# A minibinder against a YigZ family protein

The starting design is a 93-residue minibinder that lays a four-stranded sheet against helices and loops of its target, a YigZ family protein from Bacillota. Nothing here has been assayed: the structures and all effects on binding are model predictions.

Target sequence: MYKSVLKDGSDEFIEKKSRFIGYGFKVQTEEEALEKIDNIKKIHRDATHNCSAYIIGEDKMIQRYNDDGEPSGTAGVPMLEVLKKEDLTDVCIVVTRYFGGILLGAGGLVRAYSKGAKIAIDSSVIVNMVEYEKLSINYDYTHHGTINNYLMNNNYKILREEFLESVTVEIHNKKDDKSLIDELMDITAGTVKIKKIKDEILPCKDGKIIYEN

Starting binder sequence: MKLVFSDGLLKLLDEFDVDKEKFEELFEEMEEEASDLGDIFEVTFENASGDEVELTMMKIDDGIQVFLETEDDFSGLYFHFNDDDEIEDVELE

Predicted starting complex, target first:
């Protein structure tokens, strides 16, 4: 399990007439992060600064930042620290600044870029990336009412249902969670057939899988 | 954290005419108010010459960023923690 963002997002604010636009991106490689940064620089080529930070990898070994012409340490470092404080990886942020004519000072810059990074990741929706198994569950029609009630009461989403000679349903079960399997064996007196279709890593928030990005 | 007055820190304080004792007082205040990663401590005070100075400190993963500024001047340092949790300066510029 690791923390990341669900989607690309943006938000903005004004501080002492400067406009700050925070962008958050879900990325899996440094090459992807650099592409996102370069694209923002092209869109905002007239901006005073396009500062960036990213953390990549399950081990978080790739950590980079760029102040893009702001005084050293005033932009990229605050942005990177926001990512670290939230324990995020596979995330790239860019904070674009259009200078409004009023200097913010060192403290003002640190605060503004920290806020820019925070609104960027909030708009990108922070999630936990959790390992699941997609299971096919096959059982006799006599068990359908009980099994369906169990799945509903325990907040399993039925991804697919087939009614043939027997009932087949597909669900996601958290990896290494045996409580579902044990209950289905109990309900069916051991006759349920359970097959793993595939392993998946799914975005979760508040303990629930997010279906439909 | 243990504060050590390195050559770099002493030069920064001298540049802005900030008393060693005043900085130590503010550093202790920072440790009480802004001890978590990414916390920002800011204060405005008068230096030894009576000029208004702003101090900004932010705790980062392996050290502390420190900036001192007046209306006309701005300088900063990055301090790295050594093996004894002592602060060693590393200049940002």
């Amino acid at each position: 399990m690791y923390k990341s963002v669900l989607k690309d997002g943006s938000d903005e604010f004004i501080e002492k007439k400067s406009r700050f636009i925070g962008y958050g991106f879900k990325v899996q490689t440094e090459e992807e992060a650099l592409e996102k940064i370069d694209n923002i620089k092209k869109i905002h080529r007239d901006a005073t600064h396009n500062c960036s930070a990213y953390i990549i990898g399950e081990d978080k070994m790739i950590q980079r930042y760029n102040d893009d012409g702001e005084p050293s340490g005033t932009a990229g470092v605050p942005m990177l620290e926001v990512l670290k404080k939230e324990d995020l990886t596979d995330v790239c942020i860019v904070v674009t600044r259009y200078f409004g004519g009023i200097l913010l000072g060192a403290g003002g810059l640190v605060r503004a870029y920290s806020k820019g990074a925070k609104i960027a990741i909030d708009s990108s929706v922070i999630v936990n990336m959790v390992e699941y198994e997609k299971l096919s569950i096959n059982y006799d029609y006599t068990h359908h009412g009980t099994i369906n009630n169990y799945l509903m009461n325990n907040n399993y989403k039925i991804l697919r249902e087939e009614f043939l000679e027997s009932v087949t349903v597909e669900i996601h079960n958290k990896k290494d969670d045996k409580s579902l399997i044990d209950e289905l064996m109990d309900i069916t007196a051991g006759t349920v057939k359970i097959k793993k279709i595939k392993d998946e890593i799914l975005p979760c928030k508040d303990g629930k899988i997010i279906y439909e990005n | 954290m243990k504060l050590v007055f390195s050559d770099g820190l002493l030069k920064l304080l001298d540049e802005f005419d900030v008393d060693k004792e005043k900085f130590e007082e503010l550093f202790e205040e920072m440790e009480e108010e802004a001890s978590d990663l990414g916390d920002i401590f800011e204060v405005t005070f008068e230096n030894a010459s009576g000029d208004e100075v702003e101090l900004t400190m932010m705790k980062i993963d392996d050290g502390i960023q420190v900036f001192l500024e007046t209306e006309d001047d701005f300088s900063g340092l990055y301090f790295h923690f050594n093996d004894d949790d002592e602060i060693e300066d590393v200049e940002l510029e």

Binder M58 and F67 sit centrally, over target V77 and P78 and target G73, T74 and A106 respectively. Around them, binder D39, E42 and D61 form salt bridges with target K85, R111 and K84.

Each candidate is built on and compared with the template, the best design so far. Substituted positions always belong to the binder.

## I to V at position 40, E to P at position 93

I40, on the first strand, rests on target V110 and R111, while the terminal E93 grazes target S72. The pair has essentially no predicted effect on binding, and the template stays. V40 only brushes V110, whereas P93 settles against S72, so a small loss and gain may cancel.

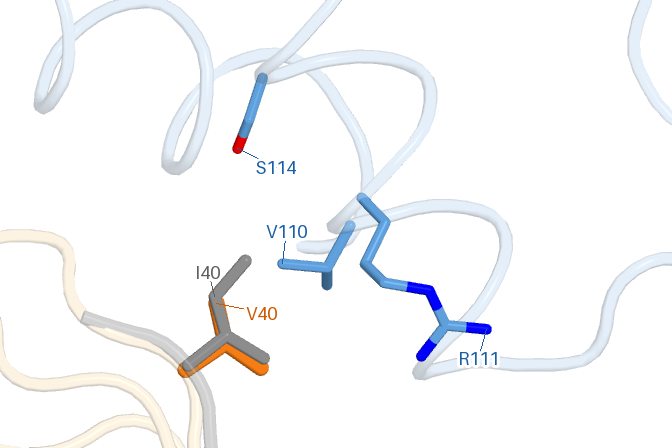
I to V at position 40 near target V110, R111 and S114, with the old side chain gray, the new one orange and target residues blue. Each close-up shows one of several predicted models, with close polar atoms joined by dashes; a bond that most other predictions lack is treated as absent in the text.

## E to R at position 42, M to F at position 58

E42 pairs with target R111, and M58, on the second strand, covers target V77 and P78. The bottom line is much poorer predicted binding. The candidate cannot be placed reliably on the target. Arginine facing R111 could repel it, and a rigid ring may not fit where methionine bends.

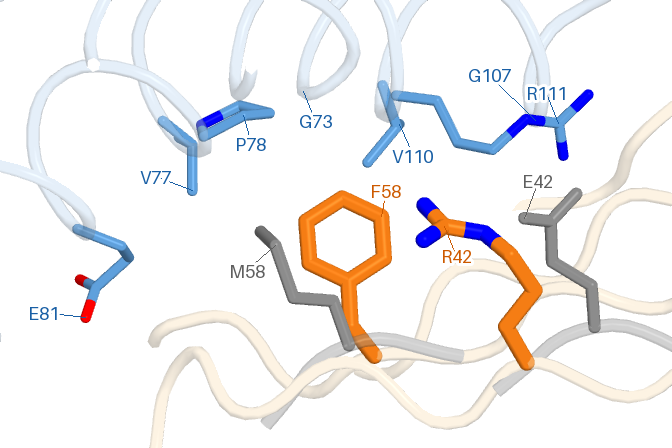
M to F at position 58 and E to R at position 42, near target V77, P78 and R111.

## I to M at position 60, Q to L at position 65, E to P at position 93

I60 touches target E81, Q65 on the third strand hydrogen-bonds to the backbone of target G73, and E93 grazes target S72. This variant's predicted affinity increases, and it becomes the template.

Binder M60 reaches target V77 as well as E81, and binder L65 lies on target P78. P93 meets target Y65 and makes a backbone hydrogen bond to S72. Covering the nonpolar V77 and P78 patch plausibly outweighs the lost glutamine bond, though no one substitution can be credited.

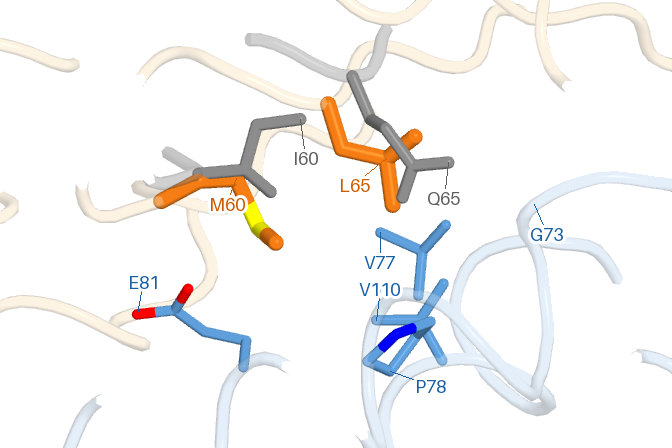
Q to L at position 65 and I to M at position 60, near target G73, V77, P78 and E81.

## L to P at position 37, A to K at position 48

Both lie in loops: the L37 backbone hydrogen-bonds to target K85, and A48 has no lasting target contact. The predicted call is enhanced binding, and both are carried forward.

P37 keeps the bond and K48 stays clear of the target. Binder M58 gains target V110, while binder D61 loses both its salt bridge to target K84 and its unfavorable closeness to target E81. Proline may stiffen the loop, but the contacts give no clear explanation.

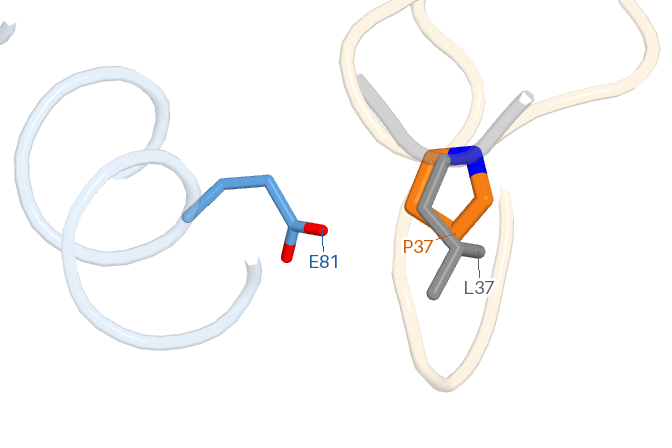
L to P at position 37, with target E81.

## D to I at position 61, D to E at position 72, F to I at position 74

D61 makes a backbone hydrogen bond to target E81, loop residue D72 has no stable contact, and F74 on the fourth strand covers target P71, T74 and A106. Together these are predicted to strengthen binding greatly, giving a new template.

I61 keeps the bond and lies against target E81, K84 and K85, whose aliphatic stems probably suit a nonpolar neighbor. Binder I74 retains P71 and A106, and E72 remains uninvolved. Position 61 is the likeliest source of the gain, but is not tested alone.

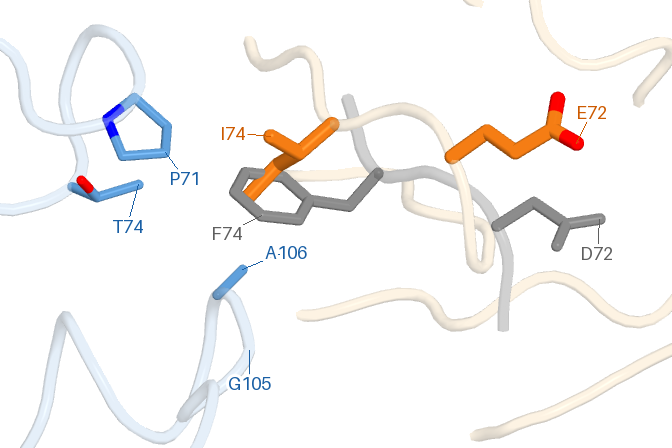
F to I at position 74 and D to E at position 72, near target P71, T74 and A106.

## P to I at position 37, L to A at position 65, Y to H at position 78

P37 bonds to target K85, L65 covers target V77 and P78, and Y78 on the fourth strand touches V77. The combination sharply weakens predicted binding.

I37 adds packing against K85, but A65 hardly reaches V77 and H78 loses contact. Binder I61 also stops packing against target E81 and K85. Alanine is probably too short to cover the nonpolar patch.

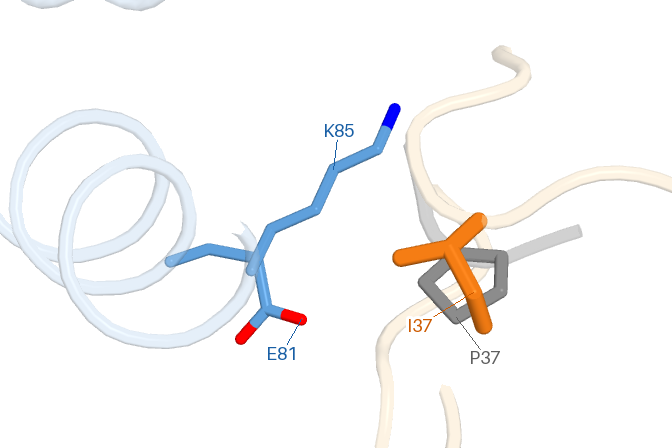
P to I at position 37, near target E81 and K85.

## P to E at position 37, L to V at position 65

P37 holds target K85 through its backbone, and L65 spans target V77 and P78. The bottom line is poorer predicted binding. E37 keeps the backbone bond without gaining a salt bridge, and V65 reaches only V77. Uncovering target P78 or loosening the loop could account for the decline.

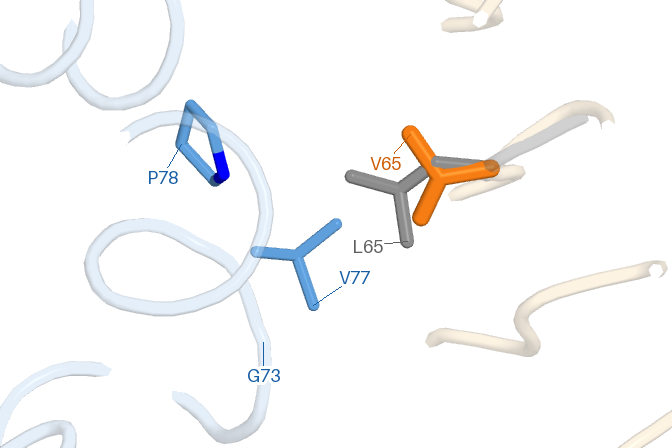
L to V at position 65, near target G73, V77 and P78.

## F to L at position 67, P to W at position 93

F67, on the third strand, lies across target G73, T74, A106 and V110, while P93 meets target Y65 and bonds to S72. The variant's computed affinity decreases steeply. L67 falls short of V110, and W93 merely skims target Y65 without the S72 bond. Both losses probably contribute.

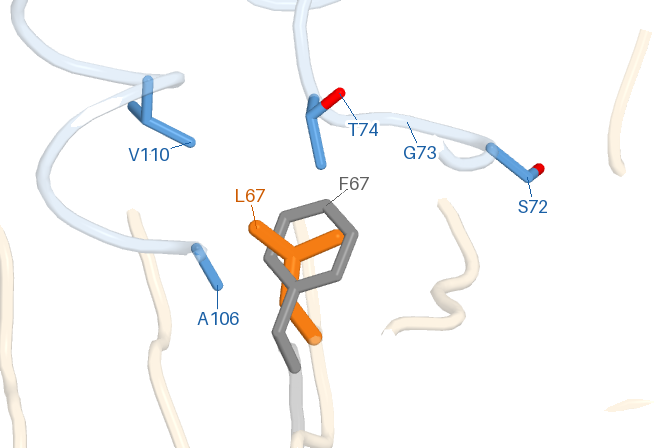
F to L at position 67, near target G73, T74, A106 and V110.

## L to W at position 65, L to A at position 92

L65 rests on target V77 and P78, and L92 in the tail has no persistent contact. The predicted call is greatly reduced binding.

W65 touches target G73 and V77 but leaves P78, while A92 makes no contact. Binder I61, Y78 and P93 each lose interactions, suggesting that the bulky ring disturbs the fit.

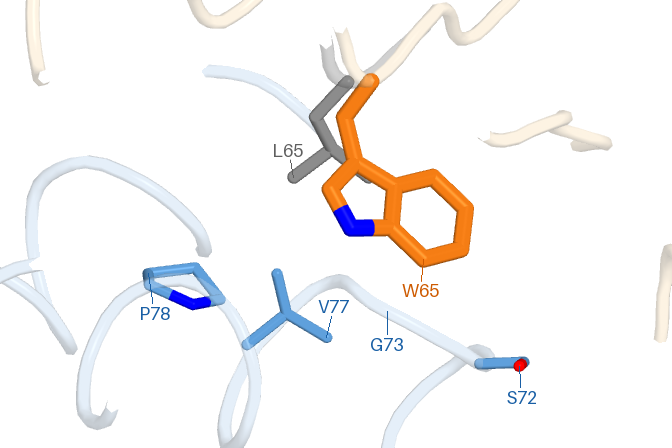
L to W at position 65, near target G73, V77 and P78.

## P to E at position 37, L to V at position 65, F to D at position 67

P37 bonds to target K85, L65 covers target V77 and P78, and F67 stretches from target G73 to V110. These are expected to weaken binding severely, and no dependable pose emerges. The first two substitutions cost less without the third, which implicates D67, probably because it puts a charge against a largely nonpolar surface.

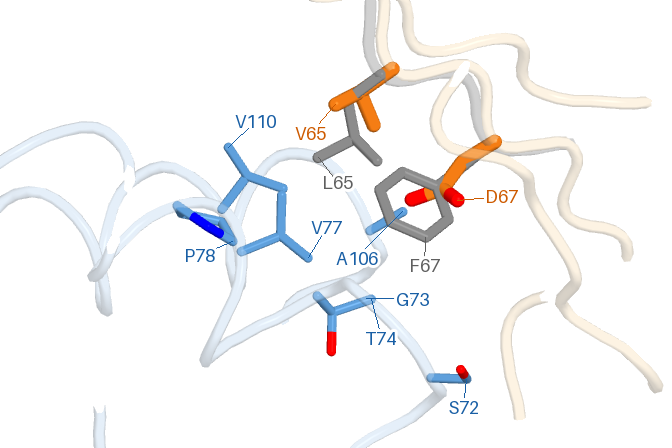
F to D at position 67 and L to V at position 65, laid onto the earlier design's pose, near target G73, V77, A106 and V110.

## T to A at position 56, F to L at position 67, L to K at position 92

T56, on the second strand, sits on target G107, F67 reaches target V110, and L92 has no settled contact. The set markedly weakens modelled binding.

A56 scarcely meets G107, L67 again misses V110, and K92 stays free. Binder P93 loses its bond to target S72. The smaller side chains likely leave gaps over the target helix.

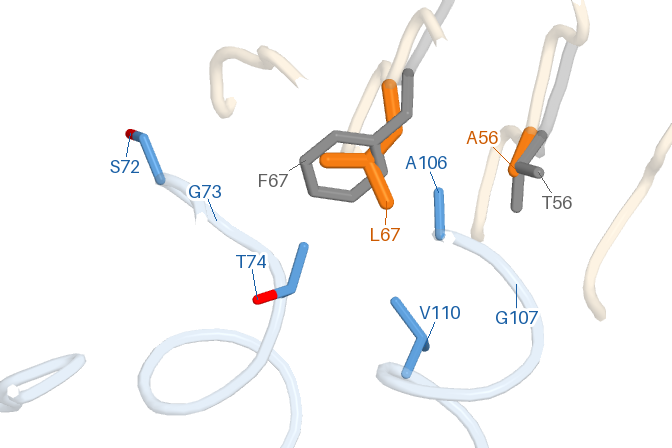
F to L at position 67 and T to A at position 56, near target A106, G107 and V110.

## I to W at position 61, F to N at position 67, I to V at position 74

I61 lies along target E81, K84 and K85, while F67 and I74 share target A106, with I74 also on target P71. The bottom line is far poorer predicted binding, with no trustworthy placement. A polar residue at the center may be responsible, but crowding at 61 or lost reach at 74 cannot be excluded.

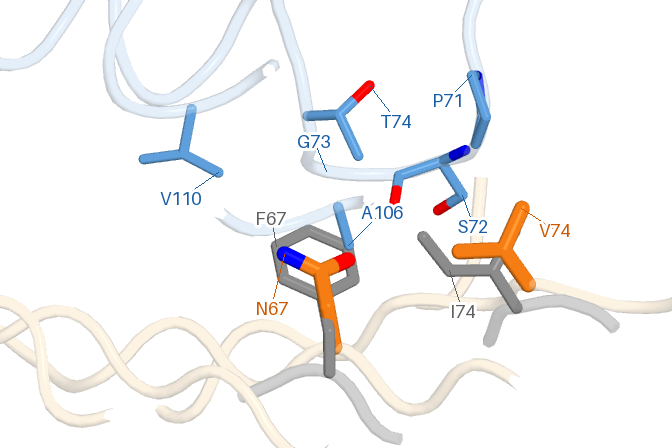
F to N at position 67 and I to V at position 74, near target P71, T74, A106 and V110.

## F to G at position 67, Y to E at position 78, L to K at position 92

F67 fills the center beside target A106, Y78 touches target V77, and L92 has no regular partner. This variant's predicted affinity drops heavily.

Neither G67 nor K92 holds a contact, and E78 only grazes target Y65 and V77. Removing the ring presumably leaves a hollow, which a new hydrogen bond from binder T56 to target G107 does not offset.

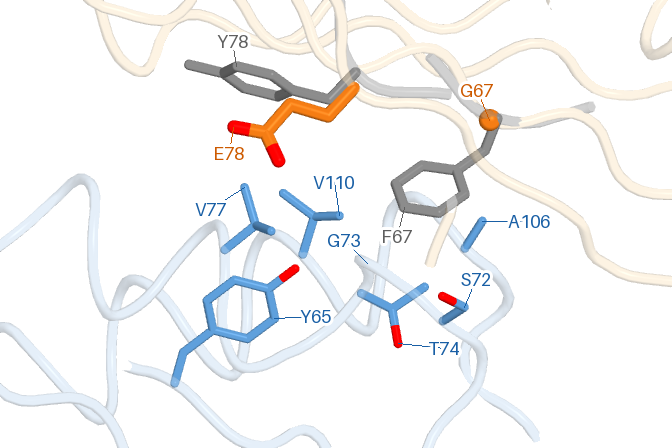
F to G at position 67 and Y to E at position 78, near target Y65, G73, V77 and A106.

## A to L at position 34, Y to L at position 78

Loop residue A34 has no consistent target contact, and Y78 touches target V77. The predicted call is enhanced binding, and this candidate becomes the template.

Neither leucine stays in touch with the target. Binder M60 picks up V77, as it also does in several weaker candidates, so the contacts do not explain the gain.

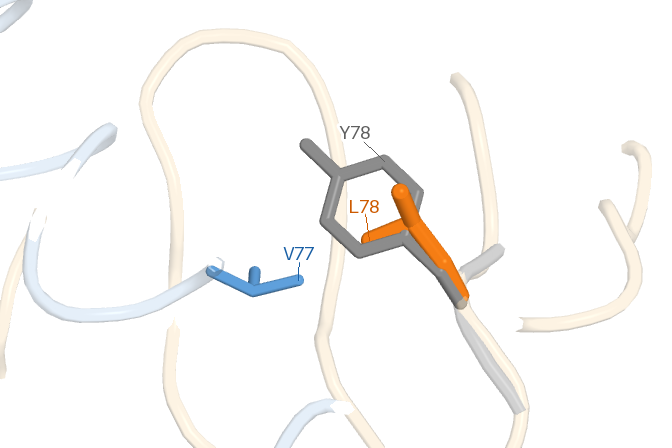
Y to L at position 78, near target V77.

## E to K at position 33, T to V at position 56

E33, on the binder's second helix, makes no lasting contact, and T56 sits on target A106 and G107. These leave predicted binding about as it is, and the template stays. K33 remains free and V56 keeps both contacts, suggesting that shape matters more here than threonine's hydroxyl.

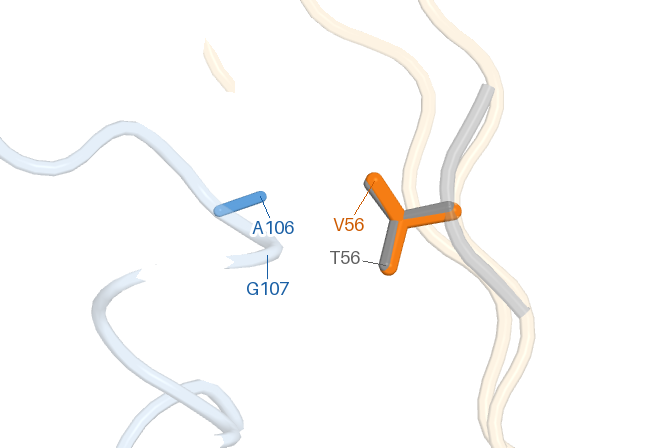
T to V at position 56, near target A106 and G107.

## T to L at position 56, M to H at position 60, E to H at position 69

T56 covers target A106 and G107, and M60 spans target V77 and E81. E69, on the third strand, touches target G105 and hydrogen-bonds to the A106 backbone. The set badly weakens predicted binding, leaving the pose uncertain. Leucine may crowd the helix, while the histidines may sacrifice nonpolar cover and the hydrogen bond.

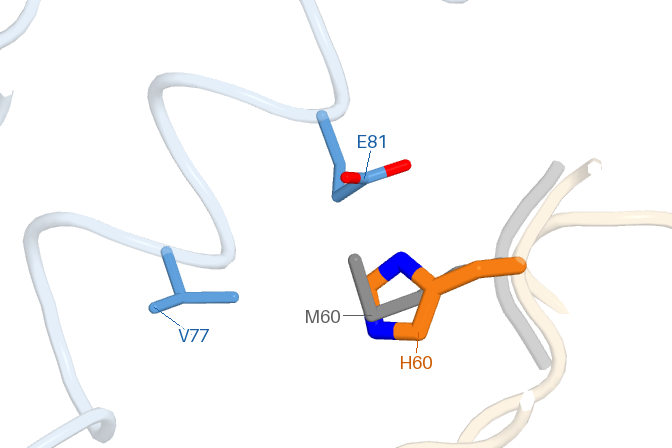
M to H at position 60, near target V77 and E81.

## I to V at position 40, T to V at position 56

I40 rests on target V110 and R111, and T56 on target A106 and G107. The bottom line is that predicted binding is about the same, so neither is kept. V56 preserves its contacts and V40 touches its partners only lightly, suggesting some slack at position 40.

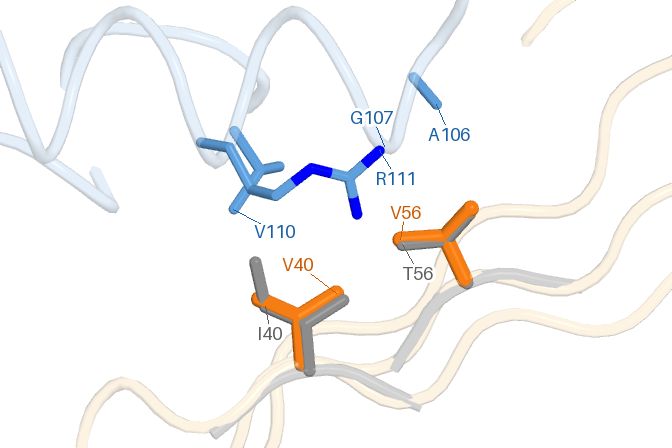
T to V at position 56 and I to V at position 40, near target A106, G107, V110 and R111.

## The resulting design

The best design carries L34, P37, K48, M60, I61, L65, E72, I74, L78 and P93. Its predicted binding is far better than the start's, with a confidently modelled interface.

Final binder sequence: MKLVFSDGLLKLLDEFDVDKEKFEELFEEMEEELSDPGDIFEVTFENKSGDEVELTMMKMIDGILVFLETEEDISGLLFHFNDDDEIEDVELP

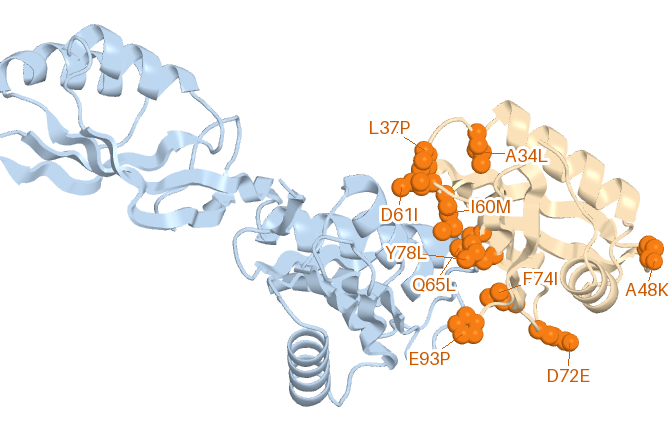
The final complex, with the target pale blue, the binder pale orange and side chains that differ from the start as orange spheres.

## What the target favors

The predictions favor a closely fitted nonpolar center. Binder F67 spans target G73, T74, A106 and V110, and every candidate replacing it fares far worse, though always alongside other substitutions. Leucine at 65 suits target V77 and P78, flanked by flexible methionines at 58 and 60. Isoleucine at 61 suits the stems of target K84 and K85, and isoleucine at 74 covers target P71 and A106. Small branched side chains serve at 56 (threonine or valine) and 40 (isoleucine or valine).

At the rim, the favored design keeps E42 opposite target R111, E69 bonded to target A106, and prolines at 37 and 93 with backbone bonds to target K85 and S72. The predictions argue against small or polar residues at 67, shorter or much bulkier ones at 65, and probably a positive charge facing R111.